Mutating a minibinder against RNA pyrophosphohydrolase

The binder covers a surface of RNA pyrophosphohydrolase from Rhodospirillales that is built mostly from loops, with contributions from strands and helices. This surface mixes aliphatic and aromatic side chains with polar and charged ones. The binder is a helical miniprotein of 84 residues.

Target sequence: MTITKFERRPYRRCVGITLFNKKGQVFVAQRLDQKENAWQMPQGGMEKTETPSEAAIRELEEEIGTADVKILAESKDWHHYDLPSYLADKIWNGRFRGQTQKWFAMEFLGEDTAIKPSDVDKPEFSEWRWVELELLPSLAISFKKAIYQSIAEEFAALANTLRANNF

Starting binder sequence: GEEEVFRSLDIVLQIPNDPEDILNAFLKVMAEFLRSEGYSSEEMDSAMRKLFKKVYKRYKGFFSDHFTEEELEKKLDEFIKNLN

A model of the two together, with the target as the first chain:
């Protein structure tokens, strides 16, 4: 059995953030110039010297303009996806097979007015909203639906706790 | 056709990445398309610049928020110079 050149590529290490408000709803945003009606949670690459939790805080602040948060949980496993084959040699100069992501549930401690994705140094998002956790798979682009389903299942108890506490 | 280029670029934008890596991937997708359409090495400079005007217009928010026009021109020049 021959392992292809593509299959020997490493995954690019990334983090994702499931950001809850006090009502147990989750932050999602649309990327700039996106034609599809798809929404995503904040996410991005790790730097070589960062722990996953350090990267998650940095990525969140870079993308939404605030890090006024408390980490509630870290996902048990890393979640992988492969790049589409027709793009694999064009993204990151062909260095990676895809991405592997560690996910962090966080509680937002600030006011919604502090969330300013358009005011950050390198804006990536055009619009944002709070949604129910259970909607995540339906809102995601196709190659992210499986990860978002897994994350929604893993963090469901946290959402329920926050909903109960906000009463 | 050009429609396939834009579908590919839409997917590139949905992968979390630095703006510079996104731009580089965009340029590679564009160059591969133009070569598949039969453009010669001599024709690539003009063809790339013409196609980039359409790409810039479609993704103006991304480009204008992350790059100056001068930066984009320099990066396009460098990419075209290194195509062969």
């Amino acid at each position: 059995m021959t392992i292809t050149k593509f299959e020997r590529r490493p995954y690019r290490r990334c983090v994702g953030i499931t950001l809850f408000n006090k009502k147990g709803q989750v932050f999602v945003a649309q990327r700039l110039d996106q034609k599809e009606n798809a929404w995503q949670m904040p996410q991005g690459g790790m730097e070589k010297t960062e722990t996953p939790s350090e990267a998650a805080i940095r990525e969140l602040e870079e993308e939404i303009g605030t890090a006024d948060v408390k980490i509630l949980a870290e996902s048990k496993d890393w979640h992988h996806y492969d790049l589409p084959s027709y793009l694999a040699d064009k993204i990151w100069n062909g260095r990676f097979r895809g991405q592997t992501q560690k996910w962090f549930a966080m509680e937002f401690l600030g006011e919604d007015t502090a969330i300013k994705p358009s005011d950050v140094d390198k804006p990536e998002f055009s619009e944002w909203r709070w949604v129910e956790l259970e909607l995540l798979p339906s809102l995601a682009i196709s190659f992210k639906k499986a990860i978002y389903q897994s994350i929604a299942e893993e963090f469901a108890a946290l959402a329920n706790t926050l909903r109960a506490n906000n009463f | 056709g050009e429609e396939e280029v834009f579908r590919s670029l839409d997917i590139v934008l949905q992968i979390p990445n630095d703006p510079e890596d996104i731009l580089n991937a965009f340029l590679k997708v564009m160059a591969e398309f133009l070569r598949s359409e039969g453009y010669s090495s001599e024709e690539m400079d003009s063809a790339m610049r013409k196609l980039f005007k359409k790409v810039y217009k479609r993704y103006k928010g991304f480009f204008s928020d992350h790059f100056t026009e001068e930066e984009l021109e320099k990066k396009l020049d460098e990419f075209i110079k290194n195509l062969n």

Every structure and every effect on binding described here is computed, not measured. Each candidate is made from, and compared with, the best design so far, which we call the reference.

In the starting design, binder helix 1 lies against target L83, L87, I141 and F143, and the loop after it reaches target R12 and Q43. Helix 2 runs along target K90 to N93, while helix 4 meets target D33, K122 and P123.

The first candidate is P16Y/H66L. As a result of these mutations, much predicted affinity is lost. In the reference, binder P16 rests on target Q43 and hydrogen-bonds through its backbone to R12, while binder H66 bonds to the backbone of target P123. The candidate cannot be placed reliably on the target, so its contacts are unknown. Replacing a rigid proline may disturb the loop, but either mutation could be responsible.

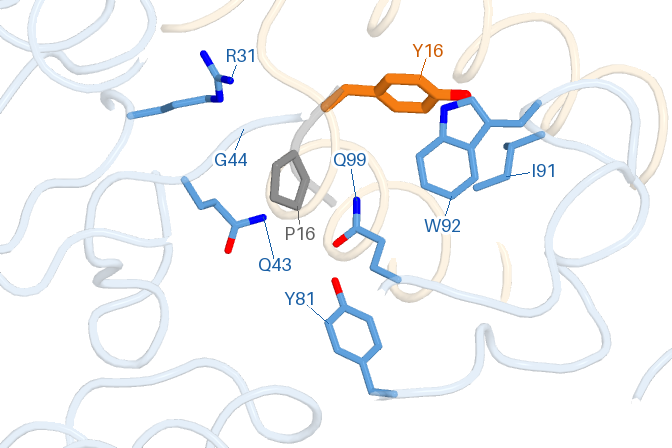
P16Y near target R31, Q43, Y81 and W92, with the old side chain in gray, the new one in orange and target residues in blue. In every panel, a dashed line is a polar contact in that particular model; only those that persist from model to model count as bonds in the text.

For P16F/D21N, predicted affinity is severely compromised. An aromatic ring again replaces the proline, and binder D21, which lies against target W92, loses its charge. No dependable binding arrangement emerges. This casts suspicion on large rings at position 16, although neither candidate tests one alone.

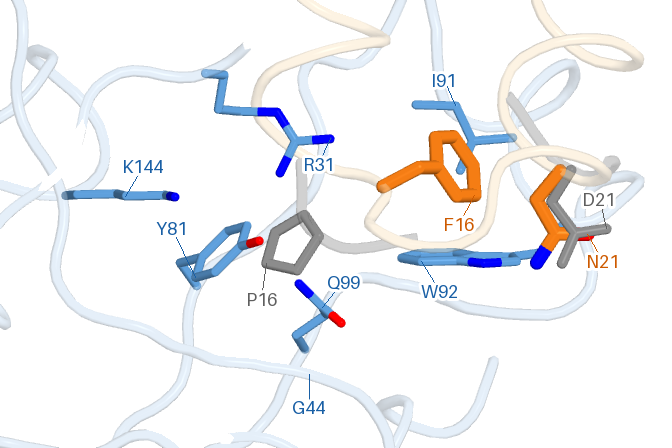
P16F/D21N laid onto the reference pose, near target R31, Y81, I91 and W92.

Should the binder carry H66N, its affinity is expected to rise sharply. Histidine lies against target K122 and bonds to the backbone of P123, whereas the smaller asparagine only grazes them. The gain may therefore arise elsewhere: binder I15 now reaches target I91, and binder P16 leaves target Q43 to rest on W92 and make a backbone hydrogen bond to R31. Binder N17 meanwhile lets go of target W92. This candidate becomes the reference.

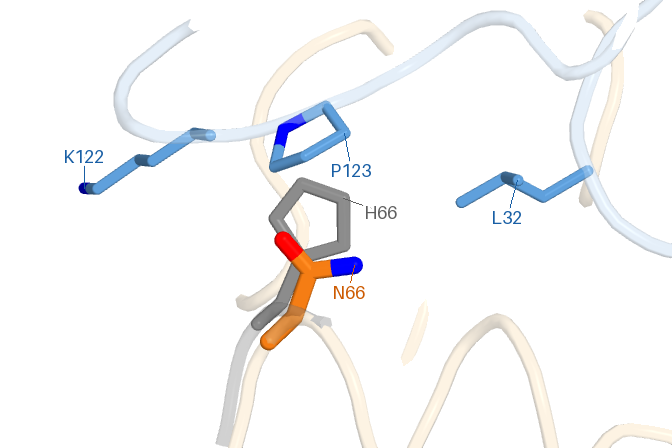
H66N beside target L32, K122 and P123.

As a result of E32D, predicted affinity is neither appreciably gained nor lost. At this helix 2 position, both glutamate and the shorter aspartate touch target K90 and form a salt bridge with it. The flexible lysine can presumably accommodate either length. The reference keeps E32.

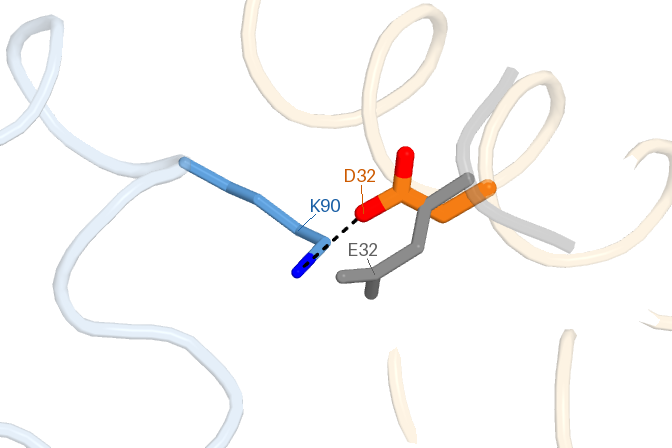
E32D beside target K90.

With A25S, modelled affinity is compromised. Alanine in helix 2 sits against target I91, and serine exchanges that contact for a hydrogen bond to the backbone of target K90. Binder I15 and P16 also give up the contacts that arrived with H66N, and binder N17 returns to target W92. A new hydrogen bond, it seems, can cost more in nearby packing than it provides.

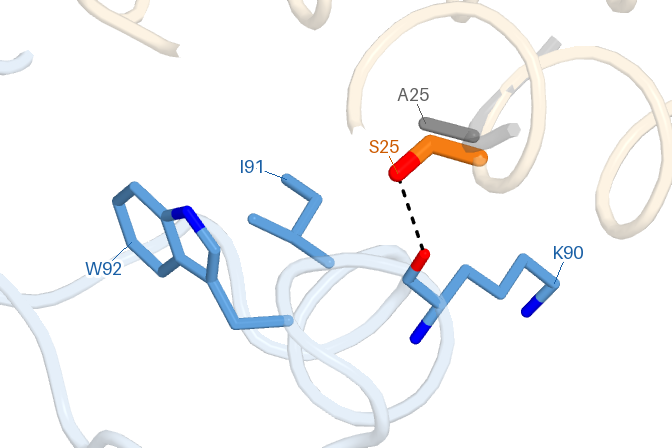
A25S beside target K90, I91 and W92.

Should the binder carry I15V/V29P, its predicted affinity will fall steeply. Binder I15 nestles among target L83, P84, I91, W92 and F143, and binder V29 touches target K90. The new complex is too uncertain to interpret. On general grounds, valine would fill less of the hydrophobic patch, and proline could break the backbone hydrogen bonding of helix 2.

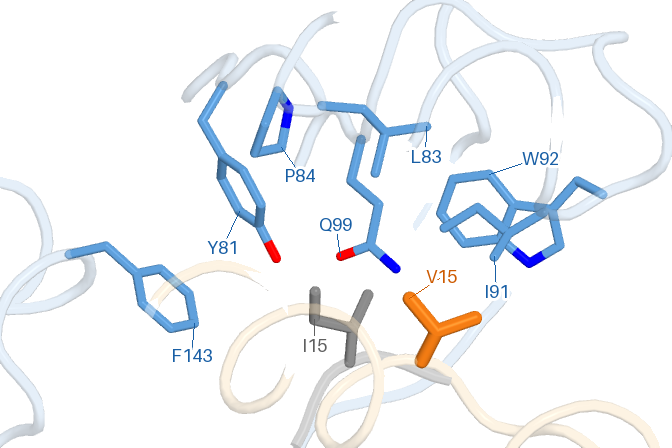
I15V among target L83, P84, I91, W92 and F143.

As a result of L13Y/Q14R/D21L, a great deal of computed affinity is lost. In the reference, binder L13 bonds through its backbone to target R31, binder Q14 touches target I141, and binder D21 hydrogen-bonds to target W92. A leucine side chain cannot make that last bond, but without a trustworthy pose we cannot divide the blame.

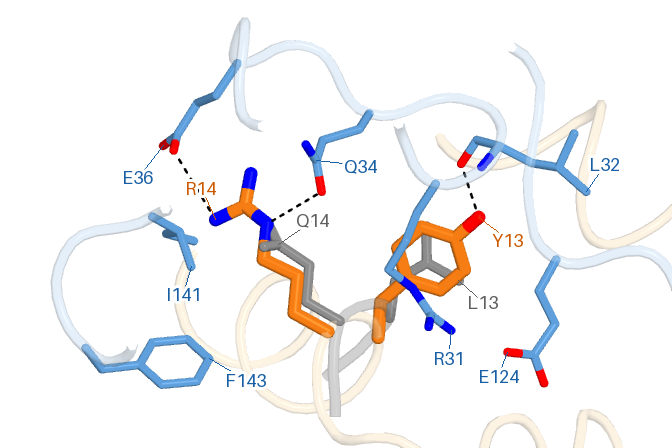
L13Y and Q14R near target R31, Q34, E36 and I141.

For L13H, predicted affinity is badly compromised. Histidine keeps the backbone bond to target R31 and, where leucine touched target D33, now lies against target L32 and bonds to its backbone. Its neighbours lose contacts, however: binder I11 with target F143, binder I15 with target I91, and binder N17 with the backbone of target Q43. The likely cost is a poorer seating of helix 1 and its loop.

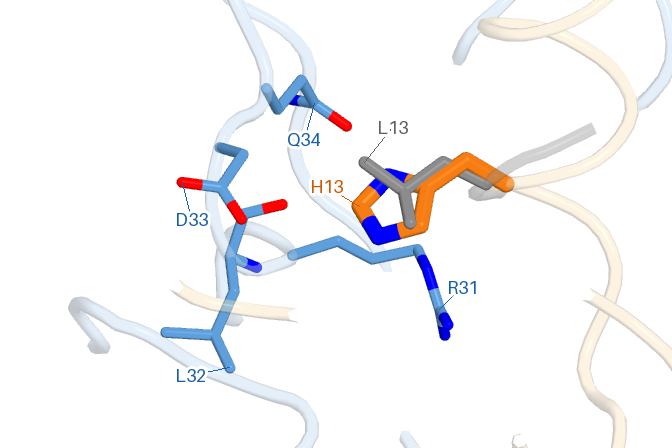
L13H beside target R31, L32, D33 and Q34.

Should the binder carry K28N/F62H, its affinity is predicted to rise. In helix 2, asparagine preserves the lysine's contact with target K90 and hydrogen bond to N93, and adds a bond to the K90 backbone. It also removes a positive charge beside that target lysine. In helix 4, histidine keeps the backbone bond to target D33. Elsewhere, binder D10 and D65 come to touch target K35 and P123, respectively. Position 28 offers the readier explanation, but the mutations are not tested separately, and both pass into the new reference.

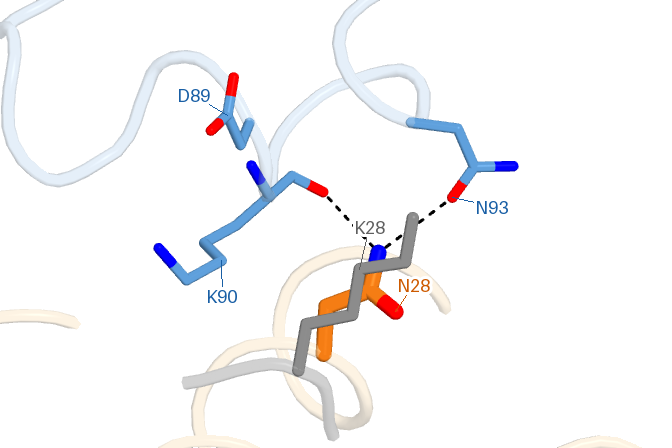
K28N beside target D89, K90 and N93.

As a result of N17Y, predicted affinity is lost. This loop asparagine hydrogen-bonds to target E63, E124 and the backbone of Q43. Tyrosine spreads across target R31, Q40, Q43, E63, E124 and F125, but trades those bonds for one to Q40. Broader contact apparently does not make up for a small amide's fit to this polar site.

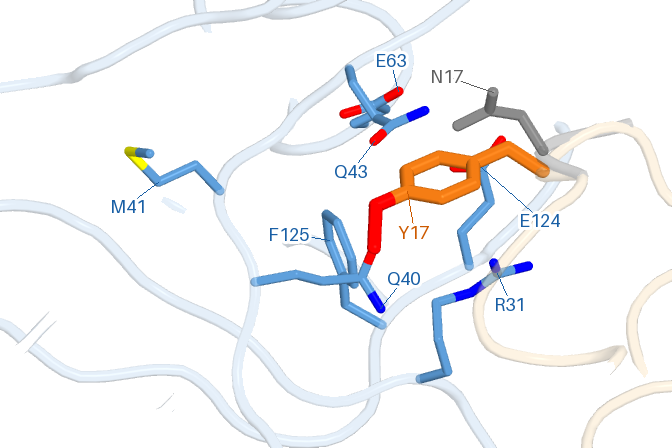
N17Y among target R31, Q40, Q43, E63, E124 and F125.

With A25D/Y59H/D65Y, modelled affinity is heavily compromised. Binder D25 still touches target I91 and adds a bond to the W92 backbone. Binder H59 largely withdraws from target D33, while binder Y65 reaches target L32 as well as P123. As with A25S, binder P16 loses its hold on target R31 and W92. The recurrence suggests that a polar group at position 25 unsettles the loop, though the other mutations may contribute.

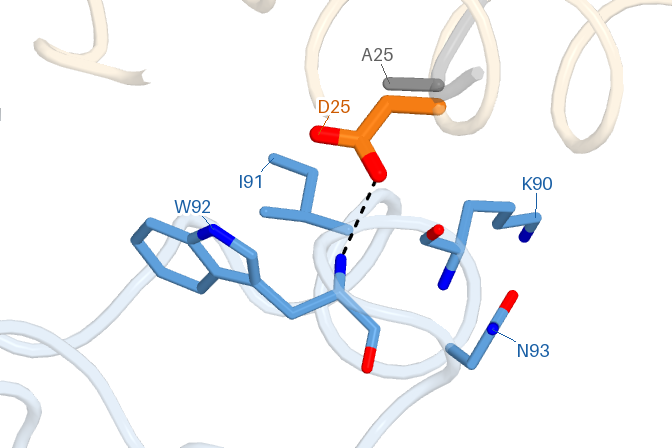
A25D beside target K90, I91, W92 and N93.

Should the binder carry I15L, its affinity is expected to fall sharply. Leucine retains target L83, I91 and F143 and gains Y81, but loses P84 and W92. Binder D10 also leaves target K35. Since leucine and isoleucine are equal in size and similarly hydrophobic, this patch probably discriminates by shape, that is, by where the side chain branches.

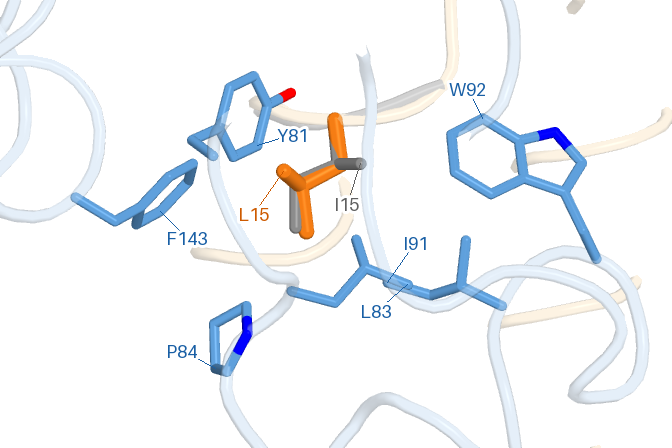
I15L among target Y81, L83, P84, I91, W92 and F143.

As a result of S8N/D18N/R58Y, predicted affinity drops a long way. Binder S8 in helix 1 and D18 in the loop scarcely reach the target, and binder R58 in helix 3 sits close to the like-charged target K35. Removing that repulsion looks helpful, yet no reliable complex is obtained. The reference contacts do not explain this result.

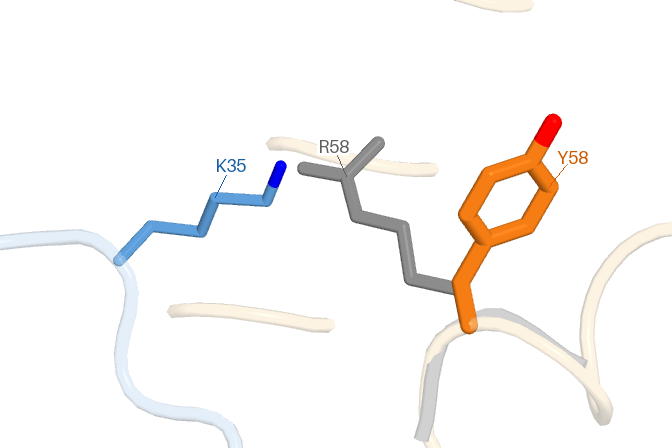
R58Y laid onto the reference pose, beside target K35.

For L13E, computed affinity is compromised. Glutamate keeps the backbone bond to target R31 and leans on that arginine instead of D33, while binder Q14 loses its backbone bond to target K144. Both histidine and glutamate thus preserve the R31 bond but disturb their neighbours, suggesting that the nonpolar leucine helps position the end of helix 1.

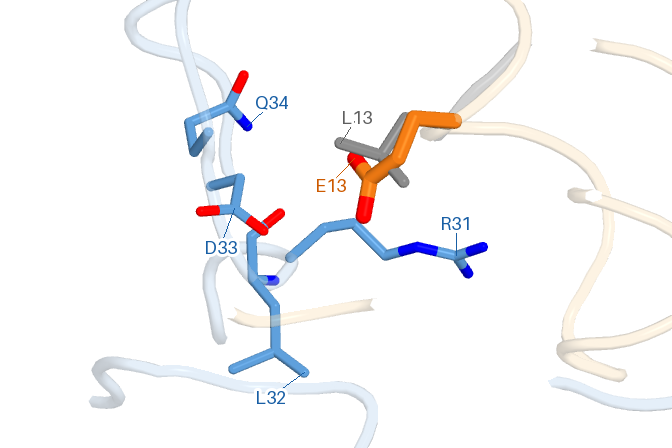
L13E beside target R31, L32, D33 and Q34.

Should the binder carry Q14L/Y59F/G61T, its predicted affinity will rise. Binder L14 gives up the glutamine's hydrogen bonds to target Q34 and Q40, but adds packing against R31 and E36 while keeping contact with Q34 and I141 and the backbone bond to K144. Binder F59 rests on target D33 as tyrosine did. Binder T61 retains the glycine's backbone bond to target D33, adds a side-chain bond to it, and touches target L32. The backbone of binder K60 now engages D33 too, and binder I11 reaches target I141. Better packing and a firmer hold on D33 may both help, and the three mutations enter the reference together.

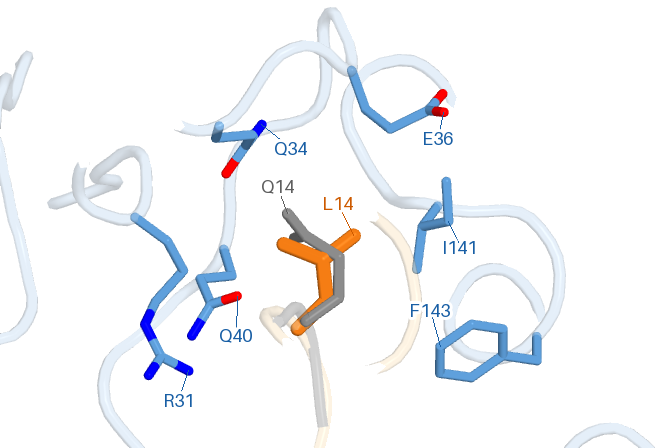
Q14L among target R31, Q34, E36, Q40 and I141.

As a result of S8R/E32L, much modelled affinity is lost. Binder R8 reaches target Y86, which serine only brushed, but binder I11 loses target E36, L87 and I141. Leucine at binder position 32 still touches target K90 but cannot form the salt bridge. Given that aspartate is tolerated there, the missing charge is a plausible cause, although S8R cannot be excluded.

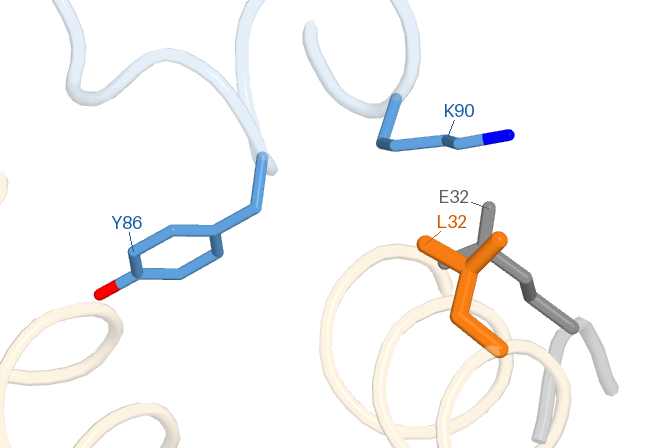
E32L near target Y86 and K90.

With I22K/T61I, predicted affinity is severely compromised. Binder I22 in helix 2 hardly meets the target, whereas lysine forms a salt bridge with target D33 at the price of approaching the positive R31. Binder I61 touches target D33 but lacks the threonine's hydrogen bonds to it. Repulsion and lost bonds may together outweigh the gains, which include a salt bridge from binder D21 to target R12.

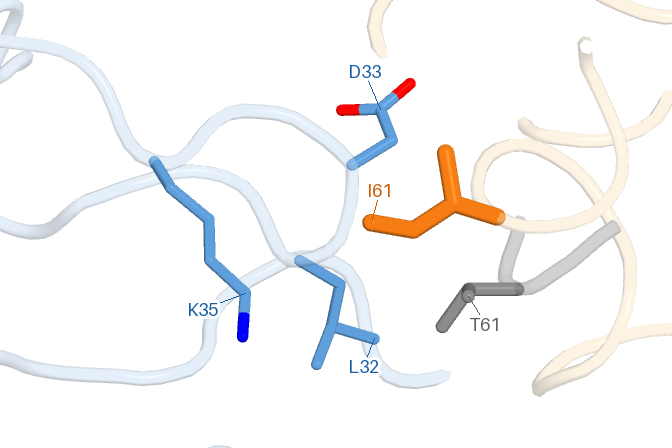
T61I near target L32, D33 and K35, with the reference binder laid onto the new pose.

The best design overall is therefore Q14L/K28N/Y59F/G61T/F62H/H66N. Its predicted affinity is far above that of the starting design, and its interface is modelled with confidence.

Final binder sequence: GEEEVFRSLDIVLLIPNDPEDILNAFLNVMAEFLRSEGYSSEEMDSAMRKLFKKVYKRFKTHFSDNFTEEELEKKLDEFIKNLN

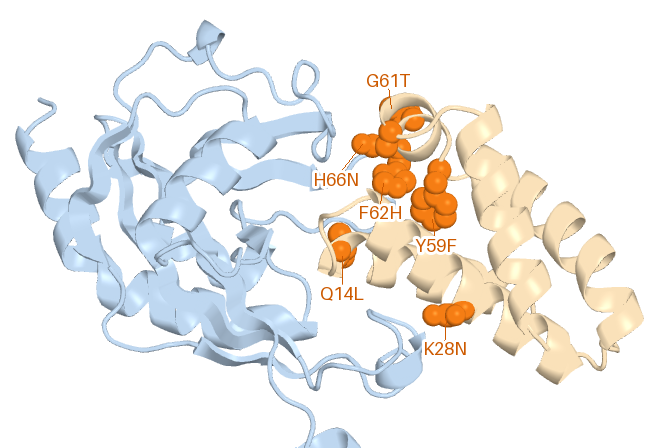
The whole final complex, with the target in pale blue, the binder in pale orange and the side chains that differ from the start as orange spheres.

Against this target, the predictions favor a hydrophobic end to helix 1. Binder I11, V12, L14 and I15 together cover target L83, L87, I91, W92, I141 and F143, with isoleucine preferred to leucine at position 15 and leucine preferred to histidine or glutamate at 13. In the following loop they favor proline at 16, against target R31 and W92, and a small hydrogen-bonding asparagine at 17, near target Q43 and E63.

Along helix 2, the favored binder has aspartate at 21 for target W92, alanine at 25 for target I91, asparagine at 28 for target K90 and N93, and an acid of either length at 32 for target K90. Binder positions 59 to 62 gather around target D33, with threonine at 61 supplying a hydroxyl. Asparagine is preferred to histidine at 66, and in the final model it touches target K122 and bonds to the P123 backbone. The predictions argue against a bulky ring at 17 and polar side chains at 25. More tentatively, since these come from combined mutations, they also discourage aromatic rings at 16, lysine at 22, proline within helix 2, and removing the charge at 32 or the hydroxyl at 61.